Client: Which surface of the target, a bacterial glyoxalase, does this 86-residue minibinder cover?

Target: MVHLGNHLKMMLDRSLRVRAREFYHGLLECKVLASPMPDLDLYEFADGVVLGLFIVDDRAAVLSETDHLKAAWLEIKVDDPAAWKARLEAFGVREVAFPDPSRFFFHAPGGQVFRLAPIDGGL

Starting binder: SSGSNREYARRVVRSAGSPEEAVELVRKLSDEELDRFIEDLVDFFIRPGAELGEEGLREFLAYSREFFRNASIEDVIDILRLVLGL

Co-folded model of the target and the binder:
């Protein structure tokens, strides 16, 4: 039996640190955990999964927005997808094109691709 | 299961009956024991592929010691819960 762990890590360019906090804490309402490492920001989602952002100064250490299209994408599950889509659009996320218009994919600050999904949407 | 997945750090807090007690146990560690505790958690706090060097490890230990000694109990509990499953 194999489990996925309780946290995910990604790199973030320092210039985006404030915008990422506005997104994960301000918009998505993640709890900010204090970190014993100054260049690691920790955002806890409502289900207890933690996203850790390693803050870096080297652009070679991060993926471009375009390169994120080749990387893993994640889901955020919400109670009211239409309301959350409107909040995401008002925040200014960049939509990722997808052939089925009923699907909403976007880049978070730093380029990470998310799909907006309902809480009980199955896969 | 010899000595790989945070074995020392788990042993330090094994007798805690609560998250608060786990923080107390960590705070009773000597400086050398606390450094070992922190080093046992290094995979959580240092990105893979980073070249830490002697100075980088020293900086990591200094920041982490300050956190475990002096952060609020709630902040330390959050980290212990996350990395050790308390």

Consultant: It covers a patch of strands, including target His7, Lys9, Met11 and Phe54, and a loop from Lys31 to Pro38. Binder Phe44 and Arg47 lie against the strands, while helices 4 and 5 meet the loop. All structures and binding effects here are computed estimates that would need experimental confirmation.

Client: The starting binder is our parent sequence. Could Phe45 to Met with Phe67 to Tyr give it a tighter hold?

Consultant: No, the predicted hold stays similar. In helix 3, Met45 keeps target Pro36 but loses Met37. In helix 4, Tyr67 retains the old ring's packing and adds a hydrogen bond to the target's Ala34 backbone. Binder Phe60 and Phe68 also gain loop contacts, so gains and losses may cancel. Only improvements carry forward, so the parent sequence stays.

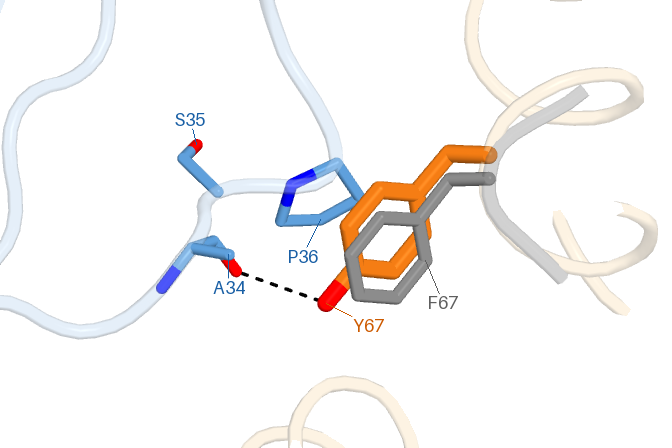
Binder Phe67 to Tyr beside target Ala34, Ser35 and Pro36, with the old side chain gray, the new one orange and target residues blue. The close-ups each come from a single predicted structure, whose polar contacts are dashed; the text follows the consensus of the predictions, so the two can differ.

Client: Does a variant with Ile46 to Met, Ile79 to Thr and Leu82 to Met bind more tightly than the parent sequence?

Consultant: No, modelled binding is far weaker. Binder position 46 loses target Met37. In helix 5, Met82 trades packing on target Val50 and a backbone hydrogen bond to Asn6 for contact with target Leu42, which binder Phe44 loses. Thr79 adds a hydrogen bond to the target's Ala34 backbone, apparently too little compensation.

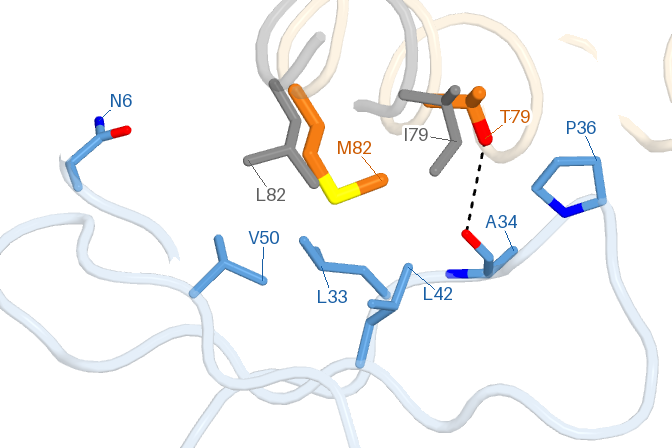
Binder Leu82 to Met and Ile79 to Thr, with target Asn6, Ala34, Pro36, Leu42 and Val50.

Client: What is the net effect of Phe45 to Tyr with Phe67 to Tyr?

Consultant: A net loss in predicted binding. Tyr45 still meets target Pro36 and Met37, and Tyr67 again bonds to the Ala34 backbone, so the contacts don't explain it. Only position 45 differs from the first round, suggesting that a hydroxyl suits this nonpolar patch less well than methionine does.

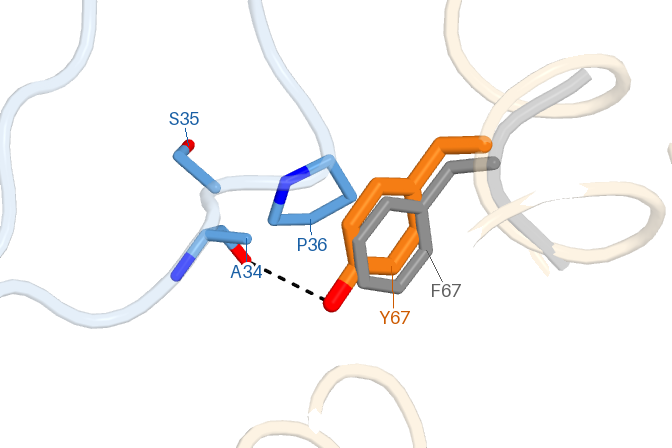
Binder Phe67 to Tyr against target Ala34, Ser35 and Pro36.

Client: Do Phe45 to Leu, Ile46 to Lys and Leu82 to Gln weaken or strengthen the grip?

Consultant: They greatly weaken the expected grip. Binder positions 45 and 46 both lose their packing against target Met37, and binder Phe44 loses target Leu42. Gln82 hydrogen-bonds to target His7, but the backbone bond to Asn6 goes. The new side chains probably fit these greasy surfaces less well.

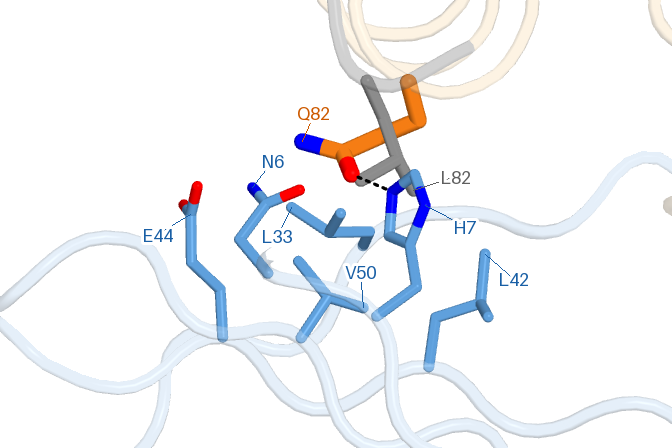
Binder Leu82 to Gln among target Asn6, His7, Leu42 and Val50.

Client: How's binding affected by Phe44 to Asn, Arg47 to Tyr and Phe67 to Ser?

Consultant: Very negatively in the prediction, which finds no reliable bound arrangement. In the parent sequence, Phe44 rests on target His7, Lys9 and Leu42, Arg47 on Met11, Phe54 and Val56, and Phe67 on Ala34 through Pro36. Replacing both phenylalanines with small polar residues plausibly removes support from strands and loop together.

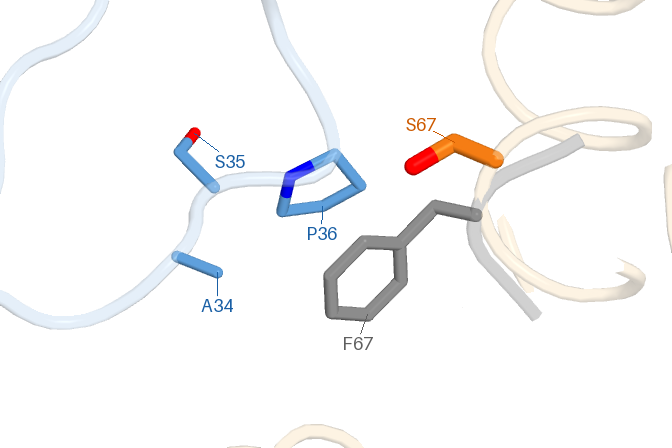
Binder Phe67 to Ser, overlaid on the parent's pose, with target Ala34, Ser35 and Pro36.

Client: Could Arg47 to Ser, Tyr63 to Phe and Asp75 to Leu tighten the hold?

Consultant: No, the computed hold is far looser, and the binder's placement is uncertain. Serine may offer too little nonpolar surface to target Met11 and Phe54, where arginine rests. However, the residues facing target Pro38 and Ala34 change too, so the cause stays open.

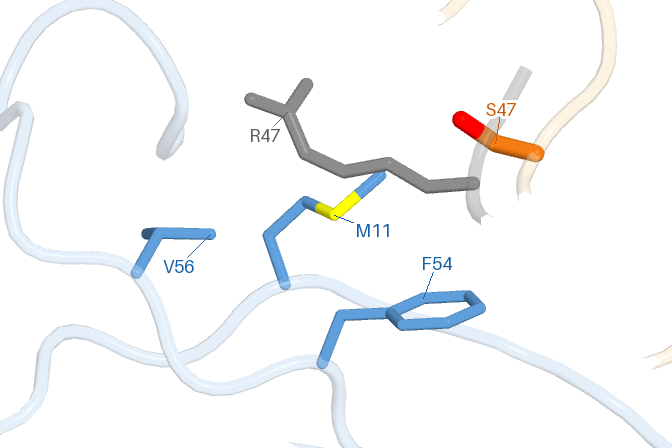
Binder Arg47 to Ser, overlaid on the parent's pose, with target Met11, Phe54 and Val56.

Client: With Phe44 to Tyr, Asp75 to Tyr and Arg81 to Asn, does the binder attach more tightly?

Consultant: No, predicted binding is much weaker, with no trustworthy structure to inspect. In the parent sequence, Arg81 forms a salt bridge with target Glu44 while sitting near the like-charged Lys31. Asparagine would remove attraction and repulsion alike, and the tyrosines might crowd target His7 and Ala34.

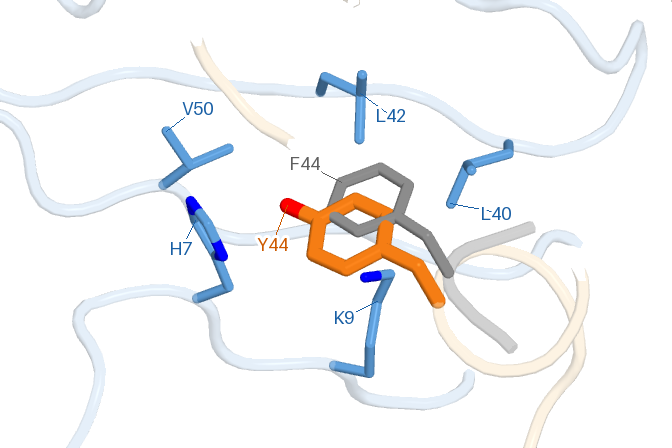
Binder Phe44 to Tyr near target His7, Lys9, Leu40 and Leu42.

Client: What is the net effect of Phe44 to Leu with Asp78 to Glu?

Consultant: A net loss in modelled binding. Leu44 keeps the backbone hydrogen bond to target Lys9 but loses the ring's packing against His7, Lys9 and Leu42. Glu78 preserves aspartate's salt bridge to target Lys31 and its contact with Leu33, making the missing ring the likelier cause.

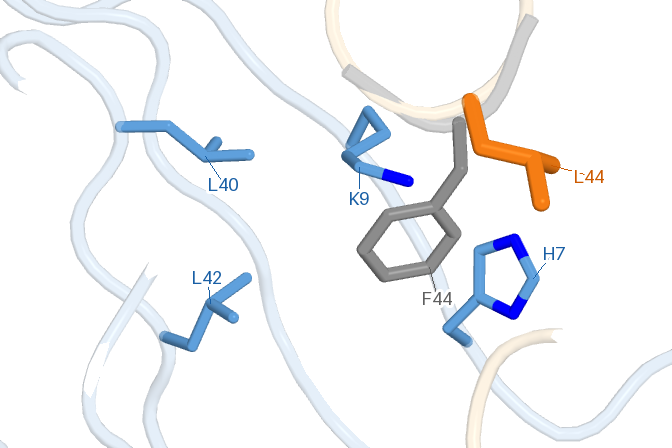
Binder Phe44 to Leu beside target His7, Lys9, Leu40 and Leu42.

Client: Would Phe60 to Trp, Phe67 to Trp and Arg81 to Tyr weaken or strengthen the grip?

Consultant: Neither, the predicted grip is essentially unchanged. Trp60 settles onto target Met37, which phenylalanine only grazes, and Trp67 keeps its loop packing while hydrogen-bonding to the target's Ser35 backbone. Tyr81 loses the salt bridge to target Glu44. The loop seems to accommodate larger rings, though the combination brings no advantage.

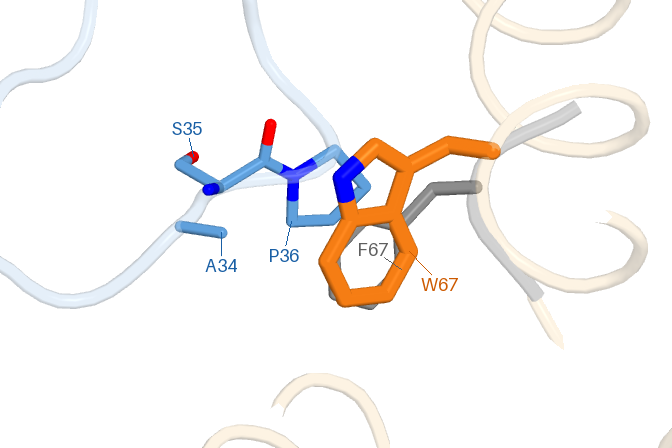
Binder Phe67 to Trp against target Ala34, Ser35 and Pro36.

Client: How's binding affected by Arg47 to Leu with Asp75 to Tyr?

Consultant: It is expected to suffer badly, and no dependable complex emerges. Branched leucine may sit awkwardly where arginine lies across target Met11, Phe54 and Val56, or tyrosine may be too bulky where Asp75 meets target Ala34. This round cannot separate those possibilities.

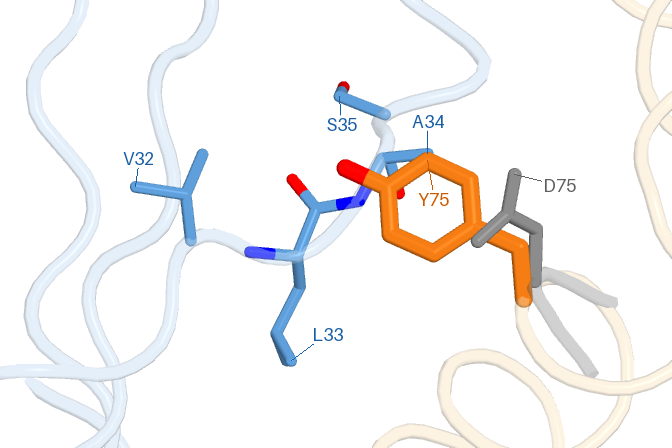
Binder Asp75 to Tyr, overlaid on the parent's pose, with target Val32 through Ser35.

Client: Could Leu61 to Phe with Tyr63 to Arg give a tighter hold?

Consultant: Yes, a tighter hold is predicted, and both helix 4 mutations enter the parent sequence. Arg63 lies against target Pro38 as tyrosine does, while neither residue at 61 makes lasting target contact. Binder Phe60 gains target Met37, but binder Ile46 loses it, and Ser64 and Ile79 lose their interactions with target Pro36. These contacts don't readily explain the gain; Phe61 might help the binder's internal packing.

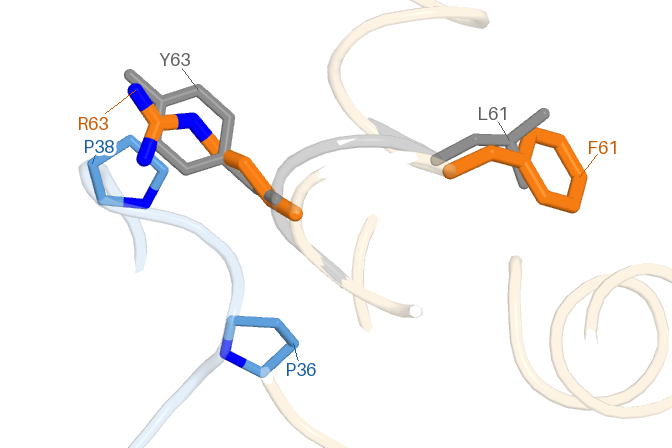
Binder Tyr63 to Arg and Leu61 to Phe, with target Pro36 and Pro38.

Client: Does a variant with Phe44 to Asn, Arg63 to Ile and Phe67 to Glu bind more tightly than this new parent sequence?

Consultant: No, computed binding is far weaker, and the new contacts cannot be assigned reliably. The rings covering target His7, Lys9 and Ala34 through Pro36 give way to polar groups, which probably pack poorly there. The change opposite target Pro38 may contribute too.

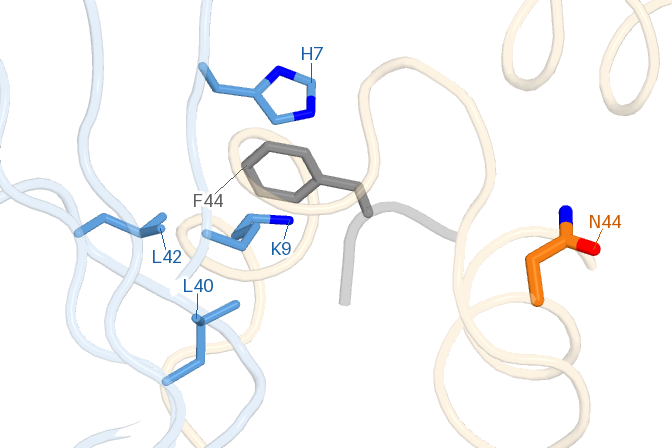
Binder Phe44 to Asn, overlaid on the parent's pose, with target His7, Lys9, Leu40 and Leu42.

Client: What is the net effect of Val26 to Ile, Ile46 to Thr and Ser64 to Met?

Consultant: A net gain in predicted binding, so all three join the parent sequence. Met64 presses against target Pro36, which serine scarcely reaches, and a flexible nonpolar chain plausibly suits that ring. Position 26, in helix 2, stays off the interface, and 46 still only brushes target Phe54. Binder Phe45, Arg63 and Ile79 gain target Leu40, Met37 and Pro36 respectively, while Phe44 loses target Leu42. No single mutation can take the credit.

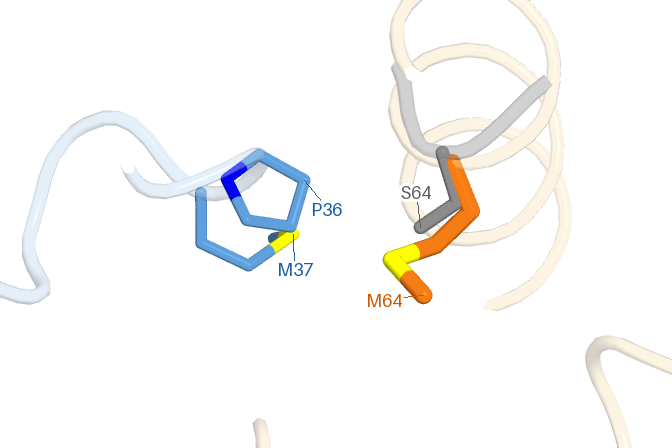
Binder Ser64 to Met beside target Pro36 and Met37.

Client: Do Phe45 to Tyr, Phe67 to Asn and Ile79 to Leu weaken or strengthen the grip?

Consultant: They sharply weaken the modelled grip. Tyr45 keeps phenylalanine's contacts, but Asn67 loses target Ala34 and Ser35, and Leu79 comes away from Pro36. Binder Leu82 also loses its backbone bond to target Asn6. Thinner coverage of the loop is a likely contributor.

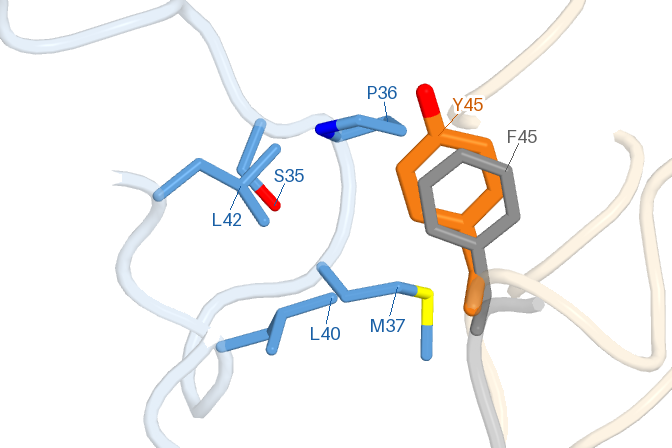
Binder Phe45 to Tyr among target Pro36, Met37 and Leu40.

Client: How's binding affected by Phe44 to Val, Thr46 to Leu and Arg47 to Val?

Consultant: Very negatively, by prediction. Val44 only skims target His7 and Lys9 and loses the backbone hydrogen bond. Val47 keeps target Met11 and Phe54 but misses Val56, while position 46 remains peripheral. Binder Ile79 also loses target Pro36. The short, branched valines may fit the strands poorly.

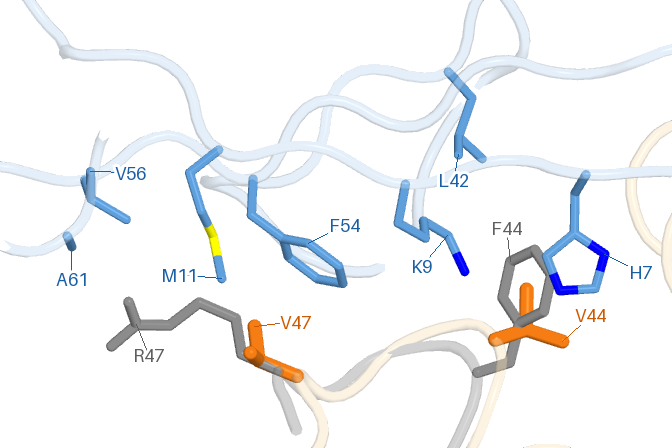
Binder Phe44 to Val and Arg47 to Val, with target His7, Lys9, Met11, Phe54 and Val56.

Client: Could Phe44 to His with Met64 to Ile tighten the hold?

Consultant: No, the predicted hold is far looser, and where the binder sits is unclear. Histidine keeps a ring, but a smaller, more polar one that may pair poorly with target His7 and Lys9. Isoleucine may also fit target Pro36 less well than flexible methionine, so either mutation could be responsible.

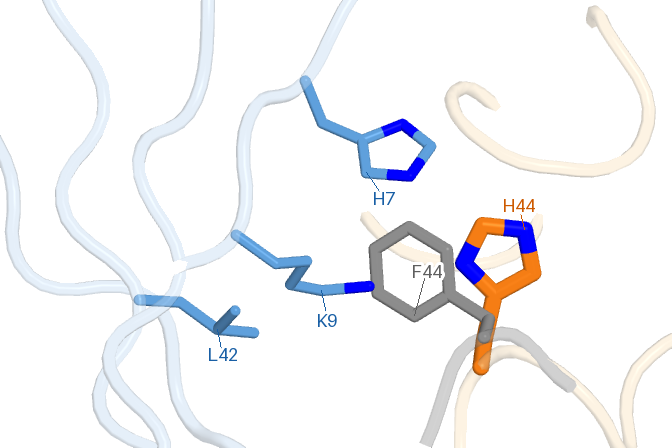
Binder Phe44 to His, overlaid on the parent's pose, with target His7, Lys9 and Leu42.

Client: Does a variant with Arg47 to Pro and Arg63 to Tyr bind more tightly?

Consultant: No, expected binding is essentially unchanged, and the parent sequence stands. Pro47, in a binder loop, retains target Met11 and Phe54 while losing Val56. Tyr63 meets target Met37 and Pro38 just as arginine does. This suggests that packing matters more than positive charge at these positions, and that reaching Val56 is dispensable.

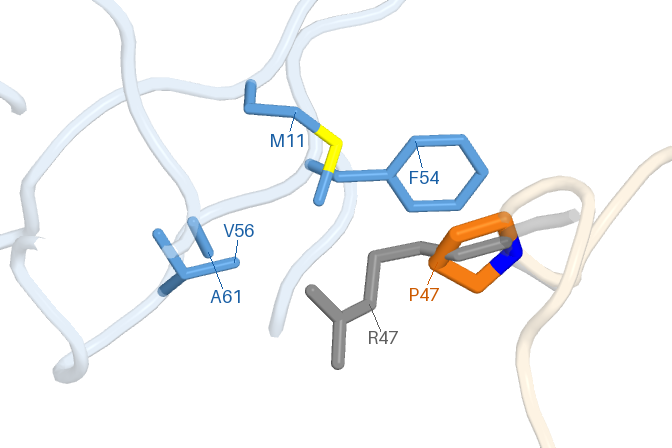
Binder Arg47 to Pro beside target Met11, Phe54 and Val56.

Client: Which design comes out best overall?

Consultant: The one carrying Val26 to Ile, Ile46 to Thr, Leu61 to Phe, Tyr63 to Arg and Ser64 to Met. It is predicted to bind far better than the starting binder, with a confidently modelled interface.

Final binder: SSGSNREYARRVVRSAGSPEEAVELIRKLSDEELDRFIEDLVDFFTRPGAELGEEGLREFFARMREFFRNASIEDVIDILRLVLGL

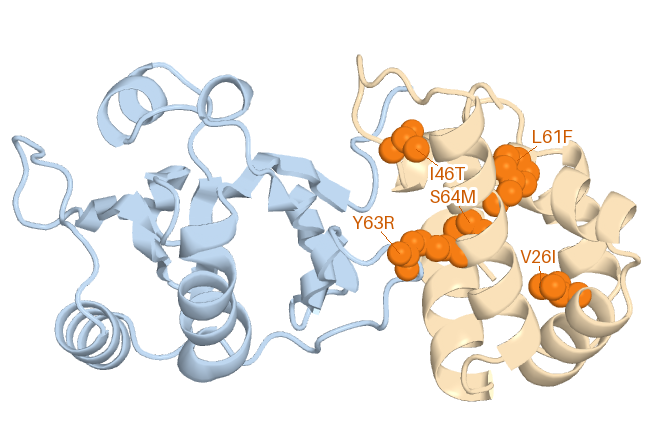
The whole final complex, with the target pale blue, the binder pale orange and the side chains that differ from the start as orange spheres.

Client: So what does this target want from a binder?

Consultant: On the strands, the predictions favor phenylalanine at binder position 44, against target His7 and Lys9; every variant replacing it fares worse, though always alongside other mutations. Position 47 should cover target Met11 and Phe54, with arginine or apparently proline. Binder Leu82 is worth keeping beside target Asn6 and Val50.

Around target Ala34 through Pro38, they favor broad, mostly nonpolar coverage from binder Phe45, Phe60, Met64 and Ile79, with arginine or tyrosine at 63 and an aromatic ring at 67. In helix 5, binder Asp75 meets target Ala34, and an acidic residue at 78 pairs with target Lys31.

They argue against small or polar replacements for the rings at 44 and 67, tyrosine at 45 and, less certainly, bulky residues at 75. An extra hydrogen bond does not appear to make up for lost packing on this surface.